Substitutions in a minibinder against a Halostella DUF7344 protein

The target is a DUF7344 domain-containing protein from Halostella.

Target sequence: MTVRNALHAGVRDIPGERTMDELFDVLSHRYRRHALVALRNRDGPTALADLAVDVAERETDEPSDENLKELAREIEISLYHVHVPKLADAEFVEFDRDRNTVRIHDGTTQSV

Starting minibinder sequence: MSEAELLDIAIRMLDLLDRELARRGLPSYAELSPEAQRAKRAAFRRTPGEPGIDEAIRILRRFQ

In silico complex, binder last:
Amino acid sequence: MTVRNALHAGVRDIPGERTMDELFDVLSHRYRRHALVALRNRDGPTALADLAVDVAERETDEPSDENLKELAREIEISLYHVHVPKLADAEFVEFDRDRNTVRIHDGTTQSV
Amino acid sequence: MSEAELLDIAIRMLDLLDRELARRGLPSYAELSPEAQRAKRAAFRRTPGEPGIDEAIRILRRFQ
């Protein structure tokens, strides 16, 4: 039984130590945290490049167009290869690799 | 507690932690050793029902 299934079924038990450990692991990197916050503020799928800009804006206190663009490009690469797959494996987001878009996971993963 | 509320608490806690680490010129949470990361997770679980943000900050200060 996953944490999401337990919450959906109305189970009153607090998530176990392993579930909390998994949560803190998924959230350990600030790019993943920034990405989740950014995605919650958007309606529907978000292009990975746009998500990377949002994350880059949260990374810097001194935004300039050139610094932000370069940082966003680096962040997009890491989102694609590392962070978005990790978020998707934990079922926090859905990653459409064909469209290169990401969206908040709605709690139903079945595509059938 | 809903999954969304739990997520928000954990995000806020780790963001505050990373801000404090950055202010001190220290590695971010993700760059900490596995032992240091486990200590942060353990501190969060040791205070159930209490906001973990202030406690996590206090524990981090003791790692200095």

Every structure here is predicted, and every binding outcome is computed from those structures rather than measured.

The first variant combines M1P, L6I and A10I, which make predicted binding stronger. On the binder's first helix, A10 touches target L23 and F24, while the larger I10 also reaches M20 and L27. Binder position 6 gives up target M20 and now only grazes L23, and position 1 has no lasting contact either way. Fuller coverage of this hydrophobic patch by I10 is a plausible cause, though the substitutions come together and the binder also moves. All three are carried forward.

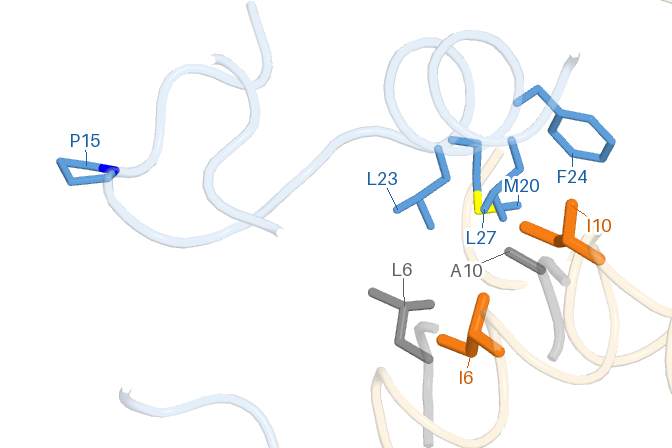
Binder A10I and L6I near target M20, L23, F24 and L27, with old side chains gray, new ones orange and target residues blue. The close-ups each come from a single predicted structure, whose polar contacts are dashed; the discussion ignores those that don't recur across predictions.

Consider A4E, I10V, L14F and L60M, which together greatly worsen predicted binding. The shorter binder V10 loses target M20, while F14 adds target S28 to the contacts leucine made. Binder E4 only brushes target R40, and position 60 stays off the interface. Less bulk at 10 and more at 14 may seat the helix less well, and the variant is set aside.

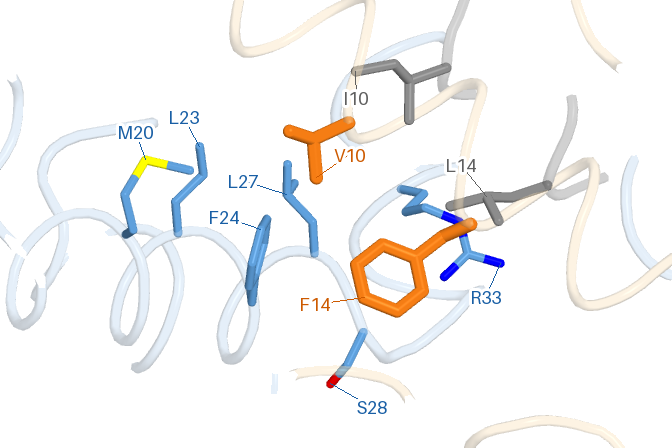
Binder L14F and I10V with target M20, L23, F24, L27, S28 and R33.

Versus the best design so far, a variant with P1M, E3R, I10A and R41N is predicted to bind far worse. Reversing the charge at binder position 3 removes a salt bridge to target R18, and A10 no longer reaches target M20 or L27. New polar contacts, including a hydrogen bond from binder N41 to target D21, apparently cannot compensate.

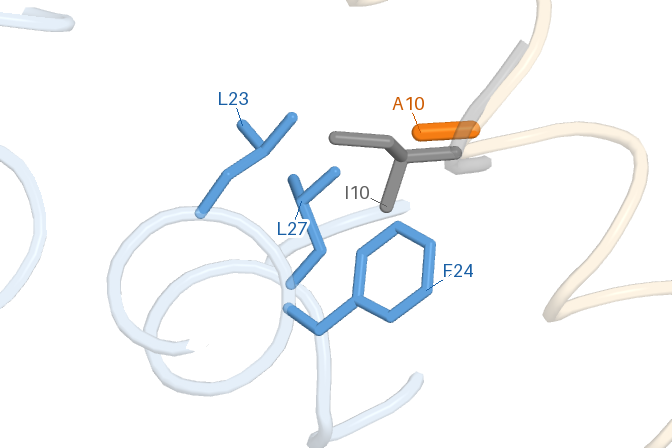
Binder I10A with target L23, F24 and L27, the old binder overlaid on the new pose.

Next come I11M, A30P and F63H, a large predicted regression from the best design so far. Binder I11 lies against target L27, R33 and V37, and the more flexible methionine loses V37. In the binder's loop, P30 keeps target S28 and H29, while position 63 makes no lasting contact. These modest differences do not explain so large a drop.

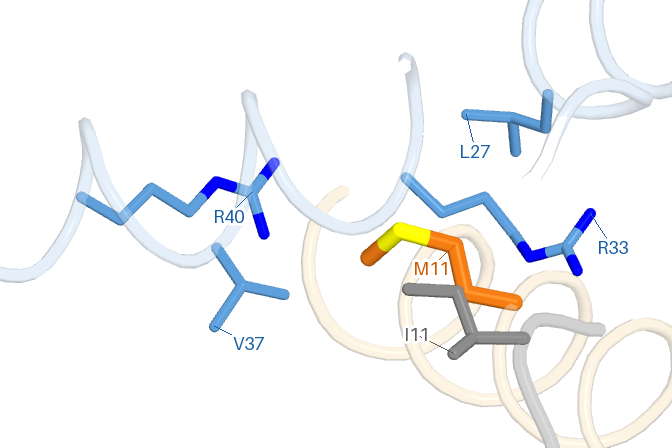
Binder I11M with target L27, R33, V37 and R40, the old binder overlaid on the new pose.

Taken as a whole, the D18N, R41Q and L60F variant is expected to bind far less tightly than the best design so far. It cannot be placed reliably on the target, so its contacts are unknown. Beforehand, binder D18 forms a salt bridge with target R33, and binder R41 rests on target F24. Neutralizing either side chain could remove an anchor.

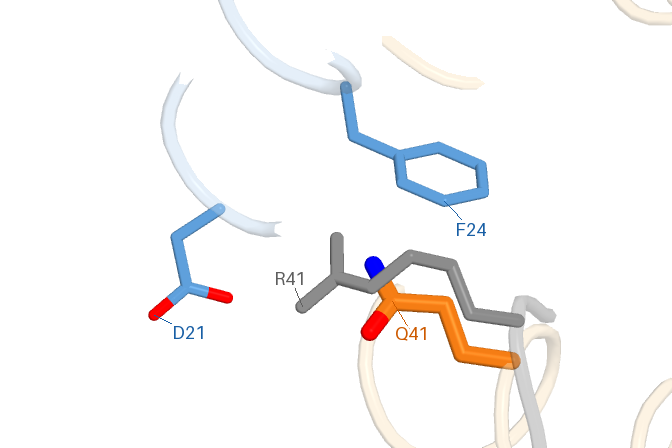
Binder R41Q near target D21 and F24, the variant overlaid on the earlier design's pose.

A4E, L7I, M13N and D15T, when placed in the best design so far, shift predicted binding favorably. Binder E4 now forms a salt bridge with target R40, and I7 touches target L23 and L27 as well as the F92 that leucine reached. Binder T15 holds target R33 by a hydrogen bond instead of a salt bridge, while N13 stays out of contact.

The binder also resettles, drawing L14 away from target F24 and L27 and bringing its own third-helix residues I53 and D54 against F24. A4E formed no bridge in the earlier variant, so its value probably depends on how the helix sits. All four substitutions are carried forward.

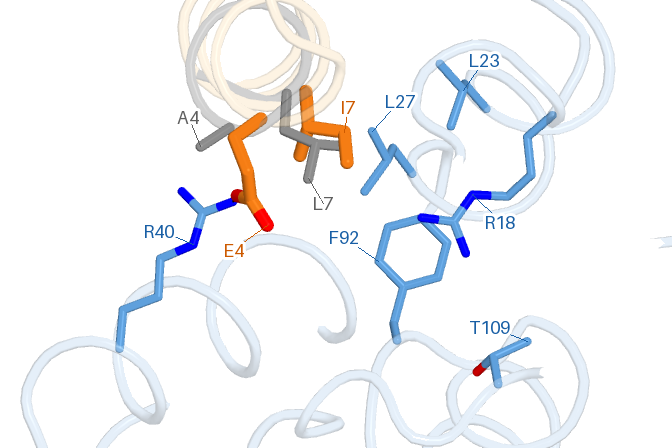
Binder L7I and A4E with target R18, L23, L27, R40 and F92.

S28T, Y29R and I57M make predicted binding much weaker. In the binder's loop, Y29 leans on target S28, whereas R29 merely skims target R30, a like charge. Binder position 28 changes little, but M57 loses the contact isoleucine had with target M20. The damage could lie in the loop, the third helix or both.

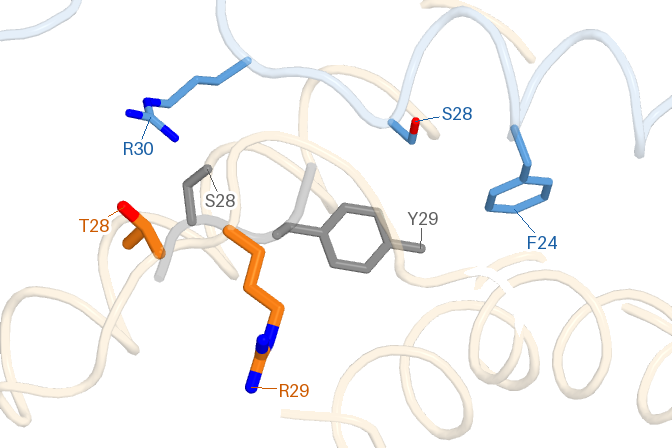
Binder Y29R and S28T with target F24, S28 and R30.

Consider D8I, A30L and D54E, which as a set tend to worsen modelled binding. Binder I8 still touches target R40 but cannot form aspartate's salt bridge, and L30 reaches the same target residues as alanine. On the binder's third helix, positions 53 and 54 leave target F24, and I57 leaves target M20. These losses seem to outweigh the renewed packing of binder L14 and a bridge from binder R41 to target D21.

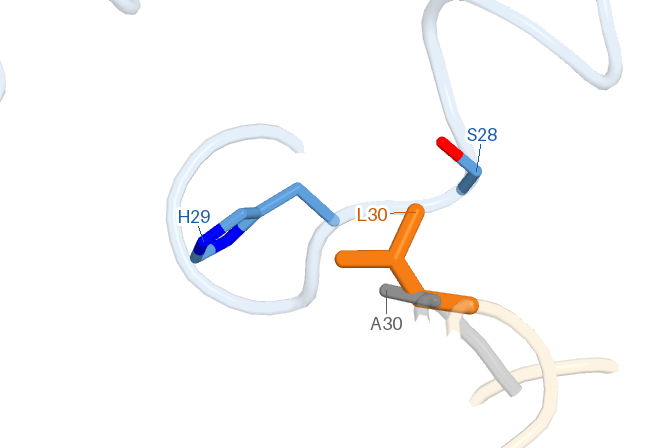
Binder A30L with target S28 and H29, the old binder overlaid on the new pose.

Against the best design so far, the E3H, Y29F and R61Q variant is predicted to bind worse. Binder H3 exchanges the salt bridge with target R18 for contact with L23, and Q61 lets go of target M20. Binder F29 keeps target S28 and adds F24, but binder I53 and D54 lose that ring. A local gain can thus come with losses elsewhere when the whole binder moves.

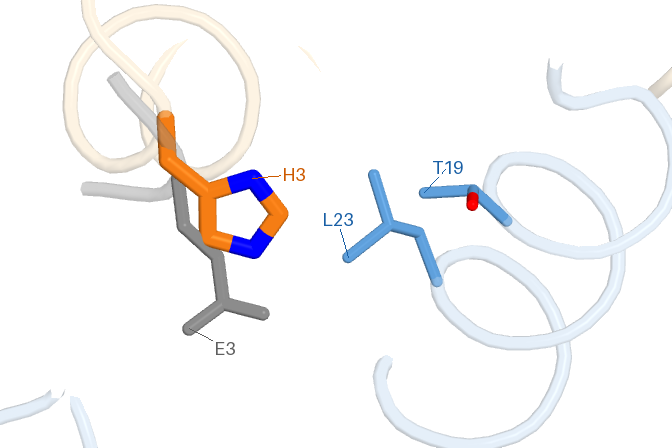
Binder E3H with target T19 and L23, the old binder overlaid on the new pose.

With T15D, S28G, Y29L and R41K, the computed result is a steep regression. Binder D15 regains its salt bridge to target R33, and L29 still meets target S28. However, binder positions 10, 41 and 54 all lose target F24. Uncovering that aromatic side chain may cost more than the bridge returns, and glycine may also loosen the binder's loop.

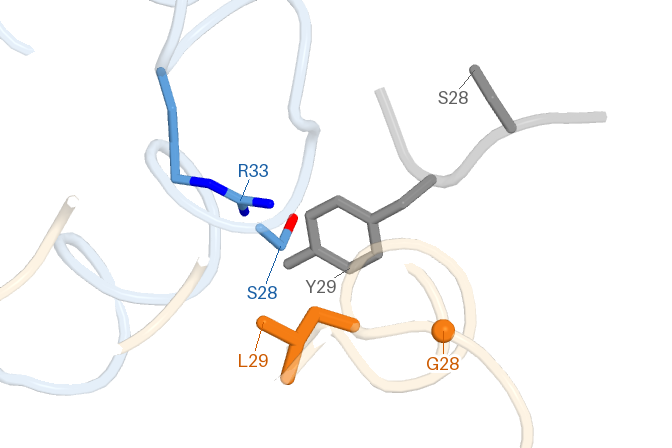
Binder Y29L and S28G with target S28 and R33, the old binder overlaid on the new pose.

Taken together, E3R, I10A, I11Y and R41K are expected to leave the binder far less tightly bound. Binder R3 forfeits the bridge to target R18, and neither A10 nor Y11 reaches target L27 as the isoleucines did. Binder K41 this time keeps target F24 and pairs with D21, which suggests that a new salt bridge is poor compensation for disrupting the first helix's contacts.

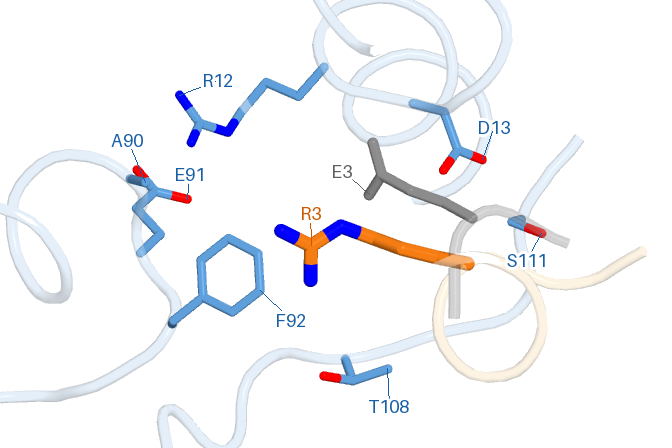
Binder E3R with target A90, E91, F92 and T108 among the residues drawn.

E4I, I10L, I11Q and R61K, placed in the best design so far, shift predicted binding sharply for the worse. Binder L10 retains the target partners of isoleucine, but I4 cannot bridge to target R40, and K61 loses target M20. The polar binder Q11 hydrogen-bonds to the backbone of target R33 while giving up L27. Both charge pairing and hydrophobic contact suffer, so no single cause stands out.

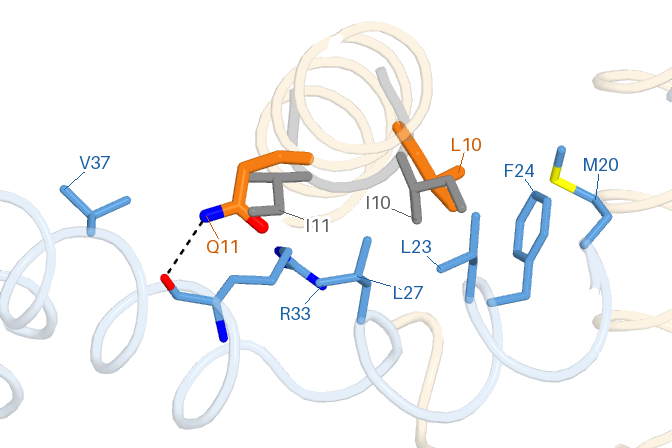
Binder I10L and I11Q with target L23, F24, L27 and R33, the old binder overlaid on the new pose.

E4A, I10A and T15D make modelled binding weaker. Each restores a starting residue. Binder A4 loses the bridge to target R40, and A10 keeps target F24 but not L23 or L27, while D15 recovers its bridge to target R33. As before, alanine looks too small to span the hydrophobic patch.

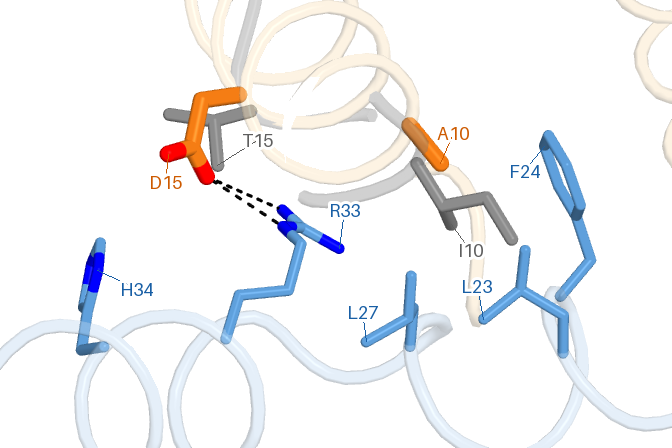
Binder I10A and T15D with target L23, F24, L27 and R33, the old binder overlaid on the new pose.

Consider D18F, R41E and R61K, which severely worsen predicted binding. No dependable arrangement of the complex emerges, so only the old contacts can guide us. Phenylalanine cannot replace the salt bridge from binder D18 to target R33, and glutamate at binder position 41 could be repelled by target D21. The earlier variant that could not be placed also altered both 18 and 41, leaving their roles entangled.

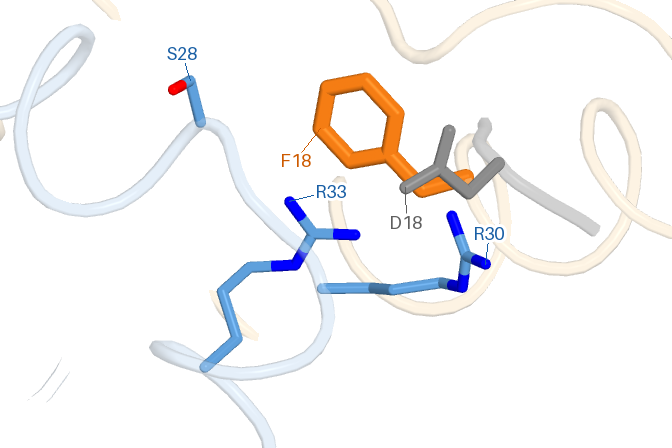
Binder D18F near target S28, R30 and R33, the variant overlaid on the earlier design's pose.

Compared with the best design so far, the D8Q, I11Y and D54S variant is predicted to bind much worse. The binder stays in place, which makes the local changes easier to read. Its Q8 only grazes target R40 where aspartate formed a bridge, its Y11 trades target L27 for V37, and its S54 loses target F24. Any of these could contribute.

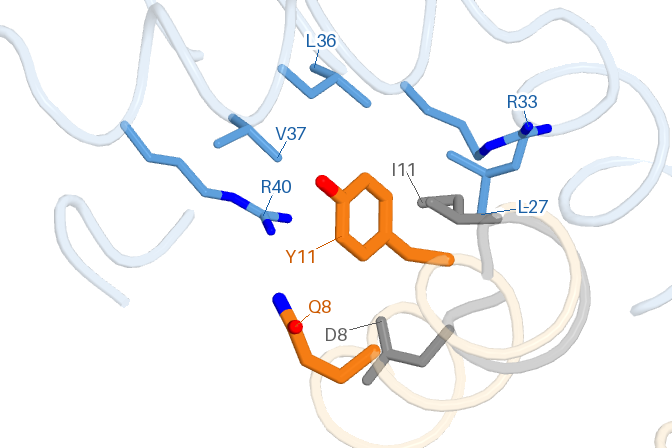
Binder I11Y and D8Q with target L27, R33, L36, V37 and R40.

The combination of E4A, L14F, D18E and R41M is a large step back in predicted binding. Binder E18 preserves the bridge to target R33, M41 stays on target F24, and F14 spreads across target F24, L27, S28 and R33. Yet the hydrogen bonds from binder positions 14 and 15 to target R33 disappear, as does the bridge from position 4 to target R40. Binder I53 and D54 also leave target F24, perhaps because the bulky ring changes how the helices sit.

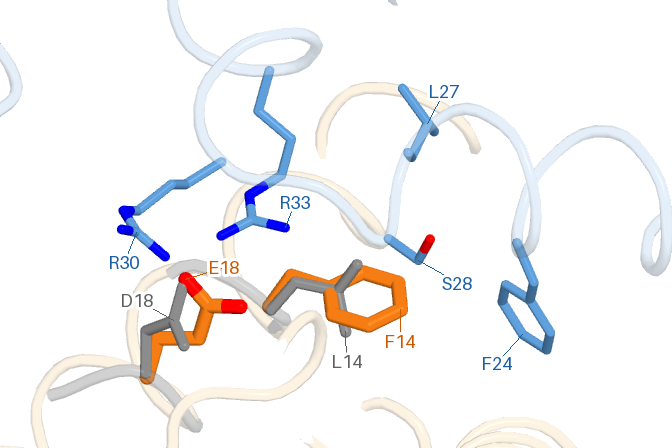
Binder L14F and D18E with target F24, L27, S28 and R33, the old binder overlaid on the new pose.

On its prediction, the E3P, D8F, L14M and A30Q variant may well bind less tightly than the best design so far. Binder F8 lies against target L36, V37 and R40, M14 gains target F24 and L27, and Q30 keeps alanine's partners. Meanwhile, binder positions 3 and 8 lose their salt bridges, and I10 comes away from target L23 and F24. The new hydrophobic contacts seem not to repay those losses.

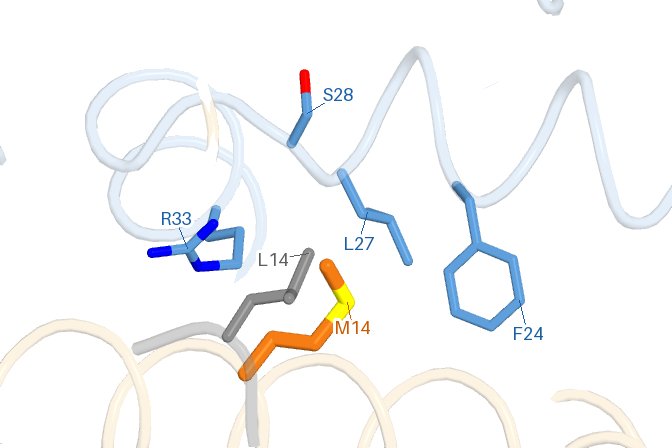
Binder L14M with target F24, L27, S28 and R33.

E3R, I10L and I57V, introduced into the best design so far, shift computed binding very unfavorably. Binder R3 again loses the bridge to target R18, and L10 slips off target L23, although V57 keeps target M20 and adds F24. Arginine at position 3 has always come with a substitution at 10, so charge reversal and altered shape both remain possible causes.

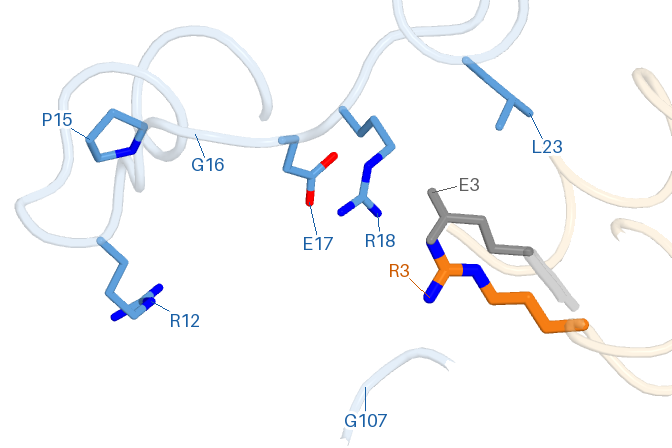
Binder E3R with target G16, E17, R18 and L23 among the residues drawn.

E4A, T15D and R41T make predicted binding weaker. Binder T41 touches target M20 as well as F24, and D15 bridges to target R33. However, binder A4 has no hold on target R40, and binder I53, D54 and I57 lose their contacts. An earlier variant sharing E4A and T15D also fell behind, which supports keeping E4 and T15 without isolating either.

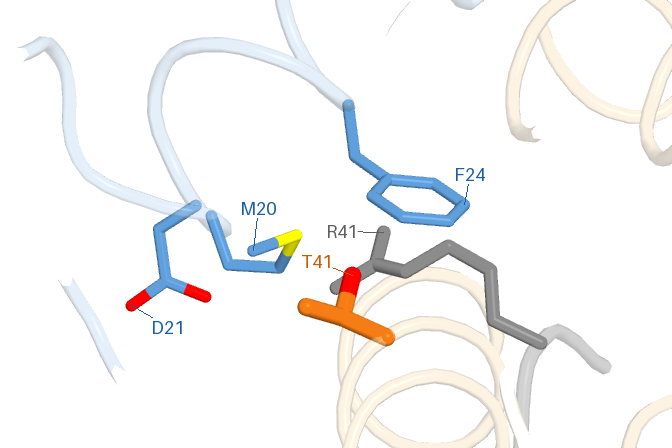
Binder R41T with target M20, D21 and F24, the old binder overlaid on the new pose.

The best design overall is the sixth variant, carrying M1P, A4E, L6I, L7I, A10I, M13N and D15T. It is predicted to bind far better than the starting design, and its interface is modelled with confidence.

Final sequence: PSEEEIIDIIIRNLTLLDRELARRGLPSYAELSPEAQRAKRAAFRRTPGEPGIDEAIRILRRFQ

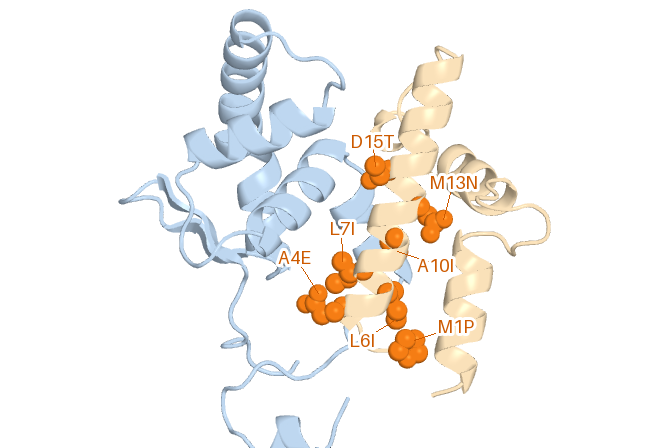
The final complex, with the target pale blue, the binder pale orange and side chains that differ from the start as orange spheres.

Because the substitutions always come in groups, preferences at single positions are inferences. The predictions favor a first helix with isoleucines at binder positions 6, 7, 10 and 11, covering the target's hydrophobic M20, L23, F24, L27 and F92. Around this patch, they favor acidic side chains facing the target's arginines: binder E3 for R18, binder E4 and D8 for R40, and binder D18 for R33. Target R33 also takes hydrogen bonds from binder T15 and the backbone of binder L14.

Further support comes from binder Y29 and A30 against target S28 and H29, binder R41, I53 and D54 around target F24, and binder I57 and R61 on target M20. The predictions disfavor variants that shrink or reshape binder I10, replace I11, enlarge L14, remove the acidic partners of the target's arginines or exchange R41. Above all, they favor adding contacts while the first helix stays seated and the third stays against target M20 and F24.